Shaping a nanobody against a RidA family protein

A phenylalanine on a target loop sits in the middle of this binding site, touched by all three of the starting nanobody's binding loops, or CDRs. The target is a RidA family protein from Parvibaculaceae. Every structure and outcome here is a model's prediction, not a laboratory measurement.

Target sequence: MAREKDCRHFFGDTEKAIGFSQVVKAGNVLYVSGVLAVDENLQVVGEGDMTAQVAQVYANLGRILSANGASFQDVVKETVFATDLAALAGALAPRKAAFDADGAYVPASTMVQITGLFLPGAMIEVEMIAHLEG

Starting nanobody: EVQLVESGGGLVQPGGSLRLSCTTSTSLSNLALLGWYRQAPGKQRELVASIFGRSLEVYADSMKGRFTISRDNARNTVFLEMNNLTTEDTAVYYCNAGKLTDSWTSVQYWGQGTQVTVSS

Folding the sequences together gives this model.
Amino acid sequence: MAREKDCRHFFGDTEKAIGFSQVVKAGNVLYVSGVLAVDENLQVVGEGDMTAQVAQVYANLGRILSANGASFQDVVKETVFATDLAALAGALAPRKAAFDADGAYVPASTMVQITGLFLPGAMIEVEMIAHLEG
Amino acid sequence: EVQLVESGGGLVQPGGSLRLSCTTSTSLSNLALLGWYRQAPGKQRELVASIFGRSLEVYADSMKGRFTISRDNARNTVFLEMNNLTTEDTAVYYCNAGKLTDSWTSVQYWGQGTQVTVSS
């Protein structure tokens, strides 16, 4: 089987120089790099407010999935990294709402506590794997 | 529409230094990406340095240690400090900025460029 992958970026050269792709498509599978609670200017929003950050991250994931021909229905796996897991546990309503809006059952899920995230003020990061229908 | 105006280019001797400036028509906080590219005669435009998001500084491997990108939010200005210049750094240097649309596709903006010439 050929090991061809379609590496996708927002801006291109800068992400390549950092050393990551925003999304990689390999066959019918999308690998979505971790998404932070940022606006369209890549500025962290909802600082100190885990519920607001969960809402922003899942809204961002929805946009990224849609831009790549997918929806939450296609998501089979997520990994959630949070700086405060107790705060995350009380802030999951926006996550459920995002899956519900697409009529999607929730994916296989990992949620773990970490010391910190790449951007100051970010409290949650989510990566996803989606399977496209062939 | 975002406008970018470069300044600070010129003639410099090998081993010398220059500081390029780029003034933007919008607050730097309204941009996801700020950067510098260069294009030497007969070559493709290449990334020199970039600021990704608010604070992540990114350099092309060949520029690391000699060039420094920085920003002054109060003046809506991005800088490129270039040290230990060689004749191979002769190029037109372009300011670059980017942001995401509401649907999270990208838009990028370019200045007209400023010439840097390194010769004895």

That phenylalanine is target Phe11, with numbering sequential along each chain. Each round mutates the parent sequence, meaning the best nanobody so far.

Is Gly98Asp + Leu100Val predicted to bind more strongly? In CDR3, Gly98 grazes target Phe11, while Leu100 rests against target Phe10, Phe11 and Glu40, sharing a backbone hydrogen bond with the last. No, predicted binding is far weaker, and no reliable pose emerges. A charge beside Phe11 may be costly, but neither mutation is tested alone.

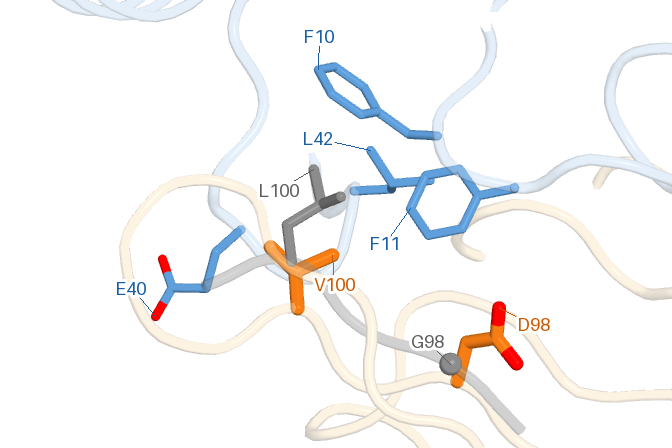
Leu100Val and Gly98Asp, with old side chains gray, new ones orange, and target Phe10, Phe11 and Glu40 blue. Throughout, dashed lines are the polar contacts of just the one model drawn; the text counts only contacts that most of the models share.

Is Ser29Asn + Trp104Phe predicted to strengthen or weaken binding? Ser29 in CDR1 brushes target Asn41, and Trp104 in CDR3 lies against target Phe10, Asn60, Arg63 and Ile64. Neither: predicted binding is about the same, so the parent stays. The smaller ring keeps those contacts, which may explain the tie.

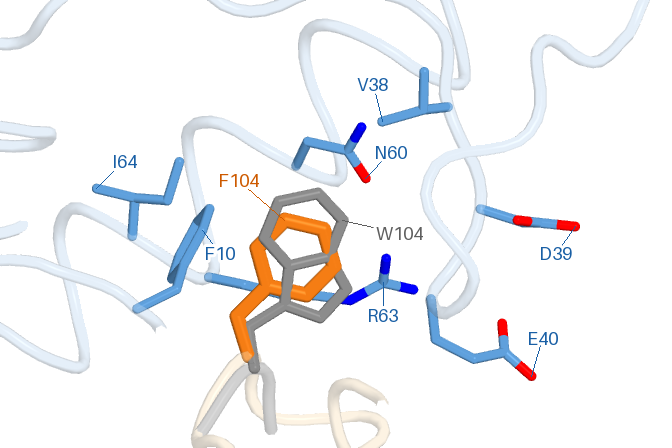
Trp104Phe with target Phe10, Asn60, Arg63 and Ile64.

Which is predicted to bind more strongly, Gly53Ala + Ser55Ile or the parent sequence? In CDR2, Gly53 skims target Leu42 and Gln43, and Ser55 has no steady partner. The variant is predicted stronger and becomes the parent. Ala53 meets target Leu42 and Ile55 reaches target Phe118 and Pro120, probably burying more nonpolar surface. Binder Arg54 also trades its hydrogen bond with target Gln43 for bonds to the backbone of Asn41 and Leu42.

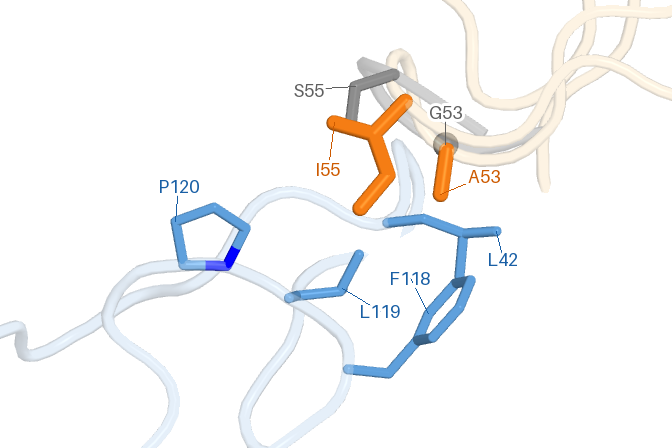
Gly53Ala and Ser55Ile with target Leu42, Phe118 and Pro120.

Does Phe52Trp + Lys99Arg + Trp104Gly raise modelled binding? Phe52 in CDR2 contacts target Phe11, Thr14, Ile18 and Leu42. In CDR3, Lys99 grazes target Asn41, and Trp104 covers the patch around target Arg63. It does in the prediction, and all three carry forward. Trp52 exchanges target Phe11 for Phe118, Arg99 hydrogen-bonds to target Asn41, and Gly104 gives up most of the old packing. The larger ring at 52 may suit its hydrophobic surroundings, though its share is unknown.

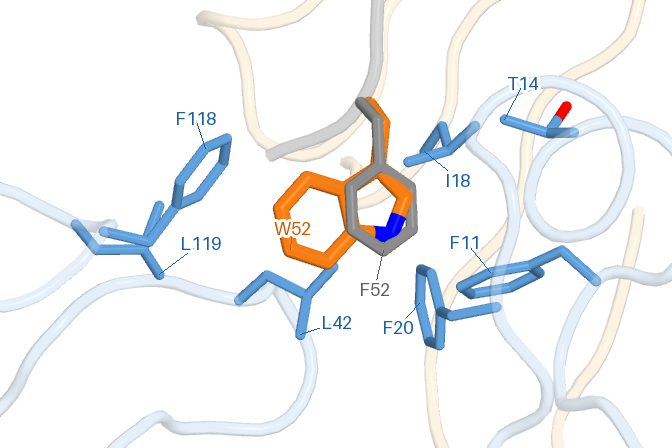
Phe52Trp with target Thr14, Ile18, Leu42 and Phe118.

Gain, loss or no change from Ile55Leu + Leu56Glu + Ser103Gly + Ser106Gln? In CDR2, Ile55 touches target Leu119, and Leu56 target Ile18 and Phe118. In CDR3, Ser103 skims target Arg63, and Ser106 hydrogen-bonds to the target's Phe10 backbone. A large predicted loss, with no dependable pose. Placing glutamate against two greasy side chains is one plausible cause.

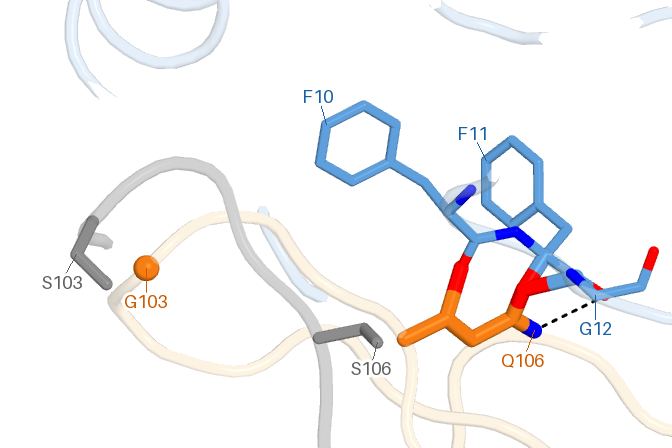
Ser106Gln and Ser103Gly with target Phe10, Phe11 and Gly12.

Should we worry about Ile55Tyr + Leu100Phe + Ser106Thr? Ile55 leans on target Leu119, while Leu100 and Ser106 share target Phe10 and Phe11. Yes, binding is predicted to worsen sharply. The old contacts survive and Tyr55 adds target Pro120, so the contacts do not explain the drop.

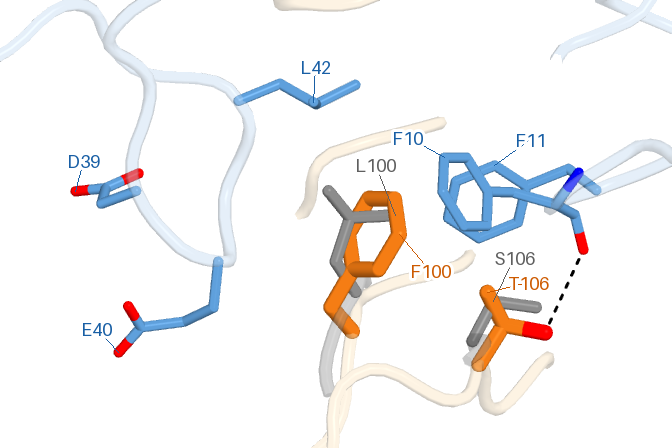
Leu100Phe and Ser106Thr with target Phe10, Phe11 and Glu40.

Is Leu31Ile + Leu33Phe + Gly104Arg predicted to bind more strongly? In CDR1, Leu31 brushes target Asn41 and Leu33 sits against target Phe11 and Thr14. Gly104 skims target Phe10, Arg63 and Ala67. No, modelled binding is much weaker. Phe33 keeps only target Phe11, which binder Ala32 and Gln108 both lose, suggesting that the ring crowds its neighbors.

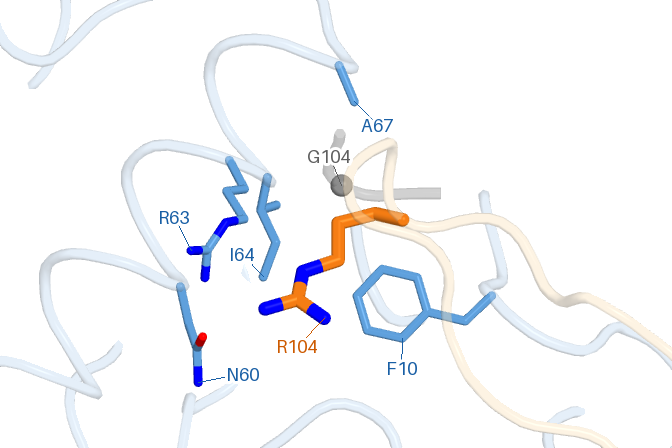
Gly104Arg with target Phe10, Arg63 and Ala67.

Is Ser29Asn + Leu31Phe + Leu33Val + Gln108Glu expected to strengthen or weaken binding? Ser29 and Leu31 graze target Asn41, while Leu33 and CDR3's Gln108 contact target Phe11. It is predicted to strengthen it, and all four join the parent sequence. Val33 and Glu108 stay on Phe11, but Val33 leaves target Thr14 and binder Arg99 loses its hydrogen bond. A compact valine may fit better, though no new contact explains the gain.

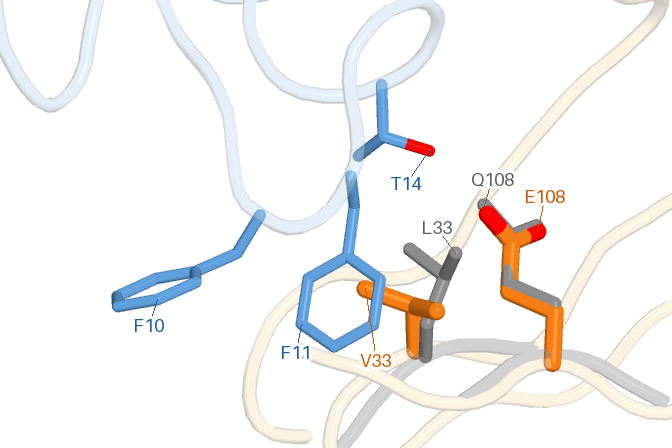
Leu33Val and Gln108Glu with target Phe10, Phe11 and Thr14.

Which is expected to bind more strongly, Phe31Thr + Ala32Gln + Val33Phe + Thr105Phe or the parent? Ala32 nestles against target Phe11, Asn41 and Leu42, Val33 also meets Phe11, and the other two make only glancing contact. The parent, by a wide predicted margin. The variant has no convincing pose, perhaps because positions 32 and 33 lack room for bulk.

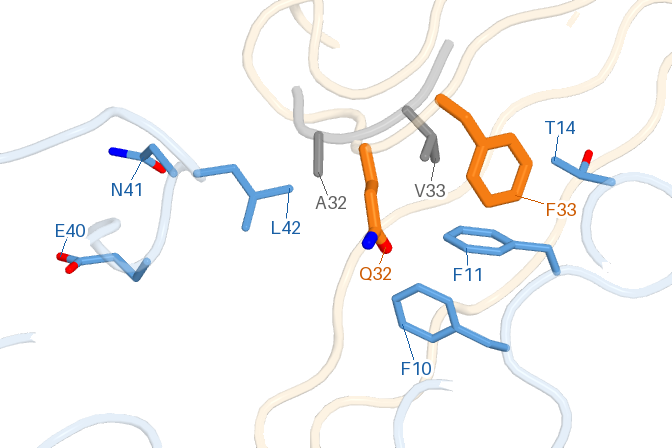
Ala32Gln and Val33Phe with target Phe11, Asn41 and Leu42.

Does Arg99Ser + Leu100Pro + Ser103Gly + Glu108Thr raise computed binding? Leu100 holds its backbone bond to target Glu40, Glu108 touches target Phe11, and Arg99 and Ser103 hardly engage. It doesn't; predicted binding falls steeply. Ser99 bonds to target Asn41, but Thr108 loses contact and Pro100 loses both target Phe10 and the backbone bond. Proline lacks an amide hydrogen and restricts the backbone, which probably contributes.

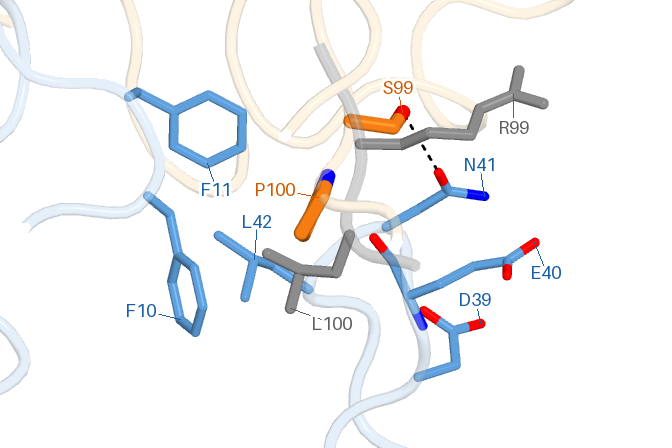
Leu100Pro and Arg99Ser with target Phe10, Glu40 and Asn41.

Gain, loss or no change from Arg54Leu + Val58Arg + Ser103Arg? Arg54 bonds to the target backbone at Asn41 and Leu42, Val58 in CDR2 rests on the target helix at Ala17 and Ile18, and Ser103 brushes target Arg63. A large computed loss, without a reliable pose. Leucine's side chain cannot make those bonds, and the new arginines may suit neither a nonpolar patch nor a positive neighbor.

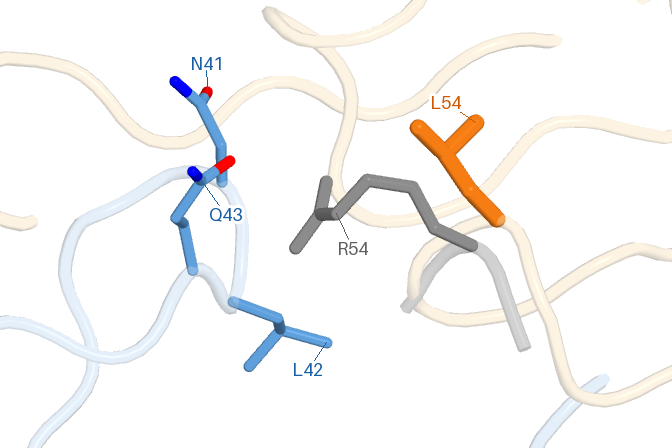
Arg54Leu laid onto the parent's pose, with target Asn41, Leu42 and Gln43.

Is Phe31Leu + Leu100Phe cause for concern? Phe31 skims target Asn41, and Leu100 lies against target Phe10, Phe11 and Glu40. Yes, binding is predicted to worsen. Phe100 keeps the backbone bond and adds target Leu42, and Leu31 remains peripheral, so the contacts leave the loss unexplained.

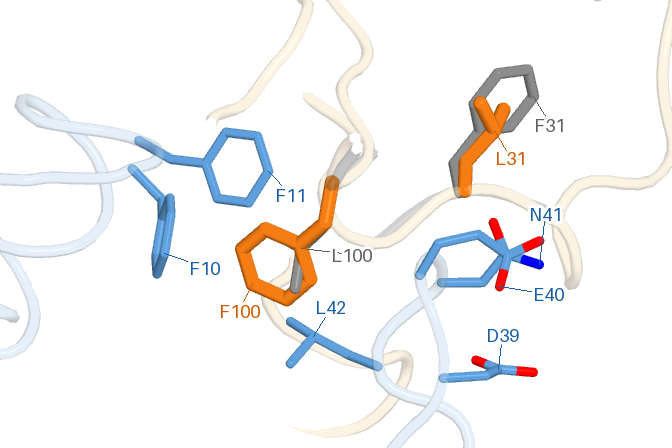
Leu100Phe and Phe31Leu with target Phe11, Glu40, Asn41 and Leu42.

Is Gly98Trp + Thr105Trp expected to bind more strongly? Gly98 grazes target Phe11, and Thr105, also in CDR3, grazes target Phe10 and Ala67. No, predicted binding is weaker. Trp98 covers target Phe10 and Phe11, and Trp105 reaches target Arg8, His9 and Phe10. However, binder Ser106 and Glu108 leave Phe11, and framework Tyr37 loses its hydrogen bond to target Asp13. The rings may displace more than they add.

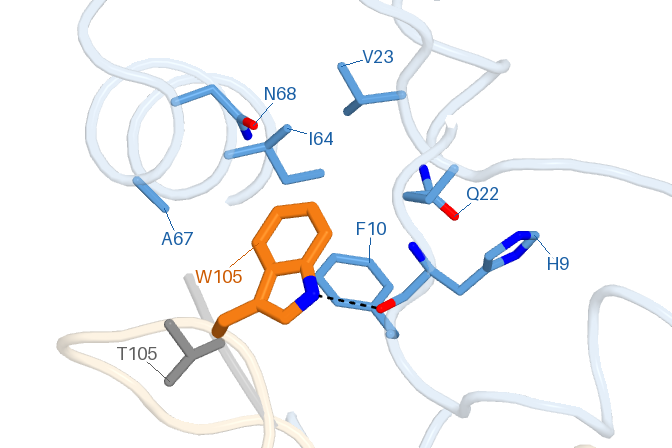
Thr105Trp with target His9, Phe10 and Ala67.

Is Phe31Asp + Gly98Trp + Arg99Gln + Gly104Leu expected to strengthen or weaken binding? All four old residues touch the target only lightly. It is predicted to weaken it greatly. Trp98 meets target Phe11 and Leu104 meets target Phe10, Arg63 and Ile64, but binder Leu100 loses its backbone bond. New packing may again come at the expense of the existing fit.

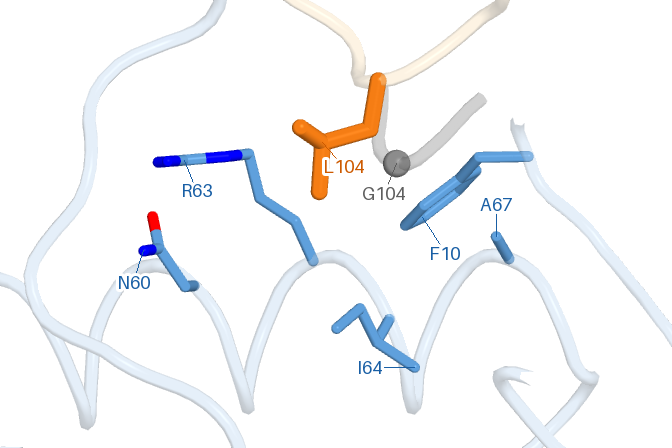
Gly104Leu with target Phe10, Arg63 and Ile64.

Which is predicted to bind more strongly, Phe31Val + Arg99Asp + Thr101Asn + Thr105Pro or the parent? The old residues brush target Asn41, Glu40, Arg63 and Phe10, respectively. The parent is predicted far stronger, and the variant cannot be placed with confidence. Asp99 might repel target Glu40, or proline might distort CDR3.

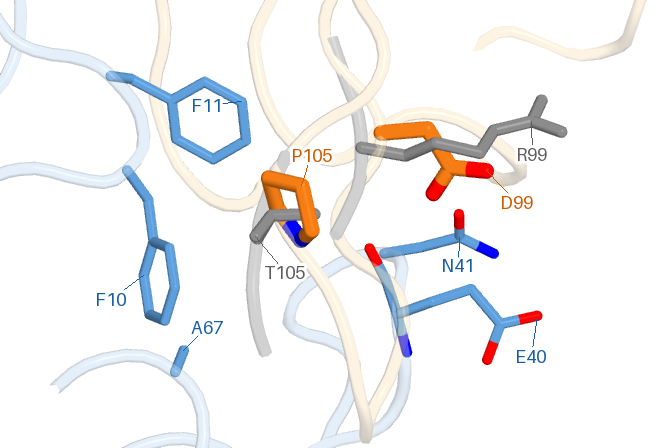
Arg99Asp and Thr105Pro laid onto the parent's pose, with target Phe10, Glu40 and Asn41.

Does Ala32Phe + Trp52Met + Leu56Trp + Asp102Trp raise modelled binding? Ala32 sits against target Phe11 and Leu42, Trp52 and Leu56 share target Ile18 and Phe118, and Asp102 in CDR3 skims target Arg63. It doesn't; predicted binding drops heavily, with no trustworthy pose. Reshaping three packed positions together probably spoils the fit.

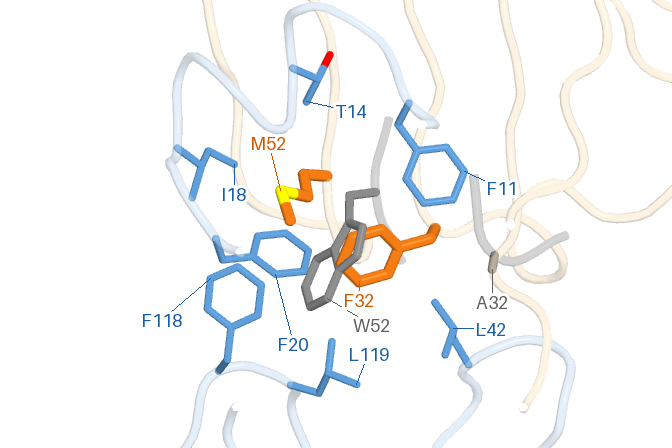
Trp52Met and Ala32Phe with target Phe11, Ile18, Leu42 and Phe118.

Gain, loss or no change from Ala53Ser + Leu100Val + Asp102His? Ala53 contacts target Leu42, Leu100 contacts target Phe10, Phe11 and Glu40, and Asp102 grazes target Arg63. A predicted loss. Val100 and His102 keep the old contacts, but Ser53 bonds to the target's Leu42 backbone while binder Arg54 loses its bonds to that loop. The two may compete for a partner.

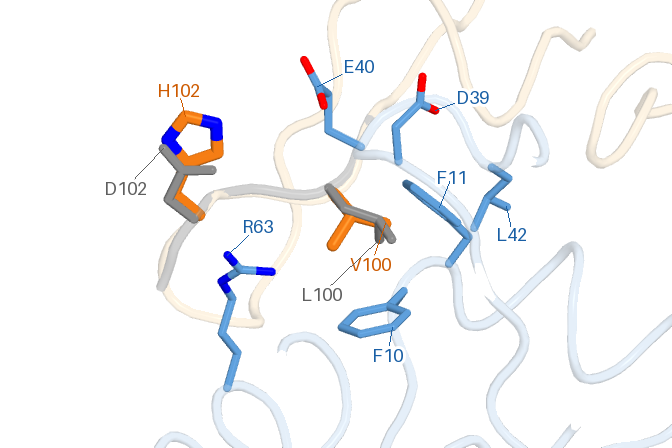
Leu100Val and Asp102His with target Phe10, Phe11, Glu40 and Arg63.

The best design comes from round eight and is predicted to bind far better than the start, with a confidently modelled interface. It carries Ser29Asn + Leu31Phe + Leu33Val + Phe52Trp + Gly53Ala + Ser55Ile + Lys99Arg + Trp104Gly + Gln108Glu.

Final nanobody: EVQLVESGGGLVQPGGSLRLSCTTSTSLNNFAVLGWYRQAPGKQRELVASIWARILEVYADSMKGRFTISRDNARNTVFLEMNNLTTEDTAVYYCNAGRLTDSGTSVEYWGQGTQVTVSS

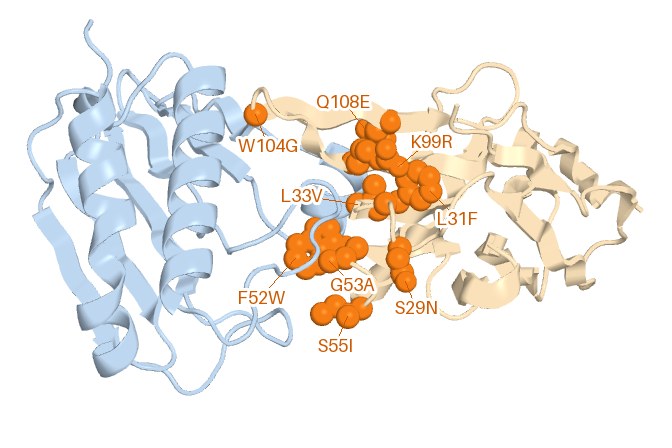
The final complex, with the target pale blue, the binder pale orange and side chains that differ from the start as orange spheres.

What does this target want? The mutations come in groups, so preferences at single positions are inferences. Around target Phe10 and Phe11, the predictions favor compact binder residues: Ala32, Val33, Gly98 and a hydrogen-bonding Ser106, alongside Leu100 with its backbone bond to target Glu40. Across target Ile18, Leu42, Phe118 and Leu119, they favor a hydrophobic CDR2 face of Trp52, Ala53, Ile55, Leu56 and Val58. The binder's polar anchors are Tyr37 to target Asp13, Ser50 to target Thr14, and Arg54 to the target backbone at Asn41 and Leu42. Position 104 needs no large ring.

The predictions disfavor variants with bulky residues at binder positions 32 or 98, phenylalanine at 33, a charge at 56 or 58, or any tested replacement for Leu100. They favor added nonpolar contact where it leaves the fit around target Phe11 and the backbone hydrogen bonds intact.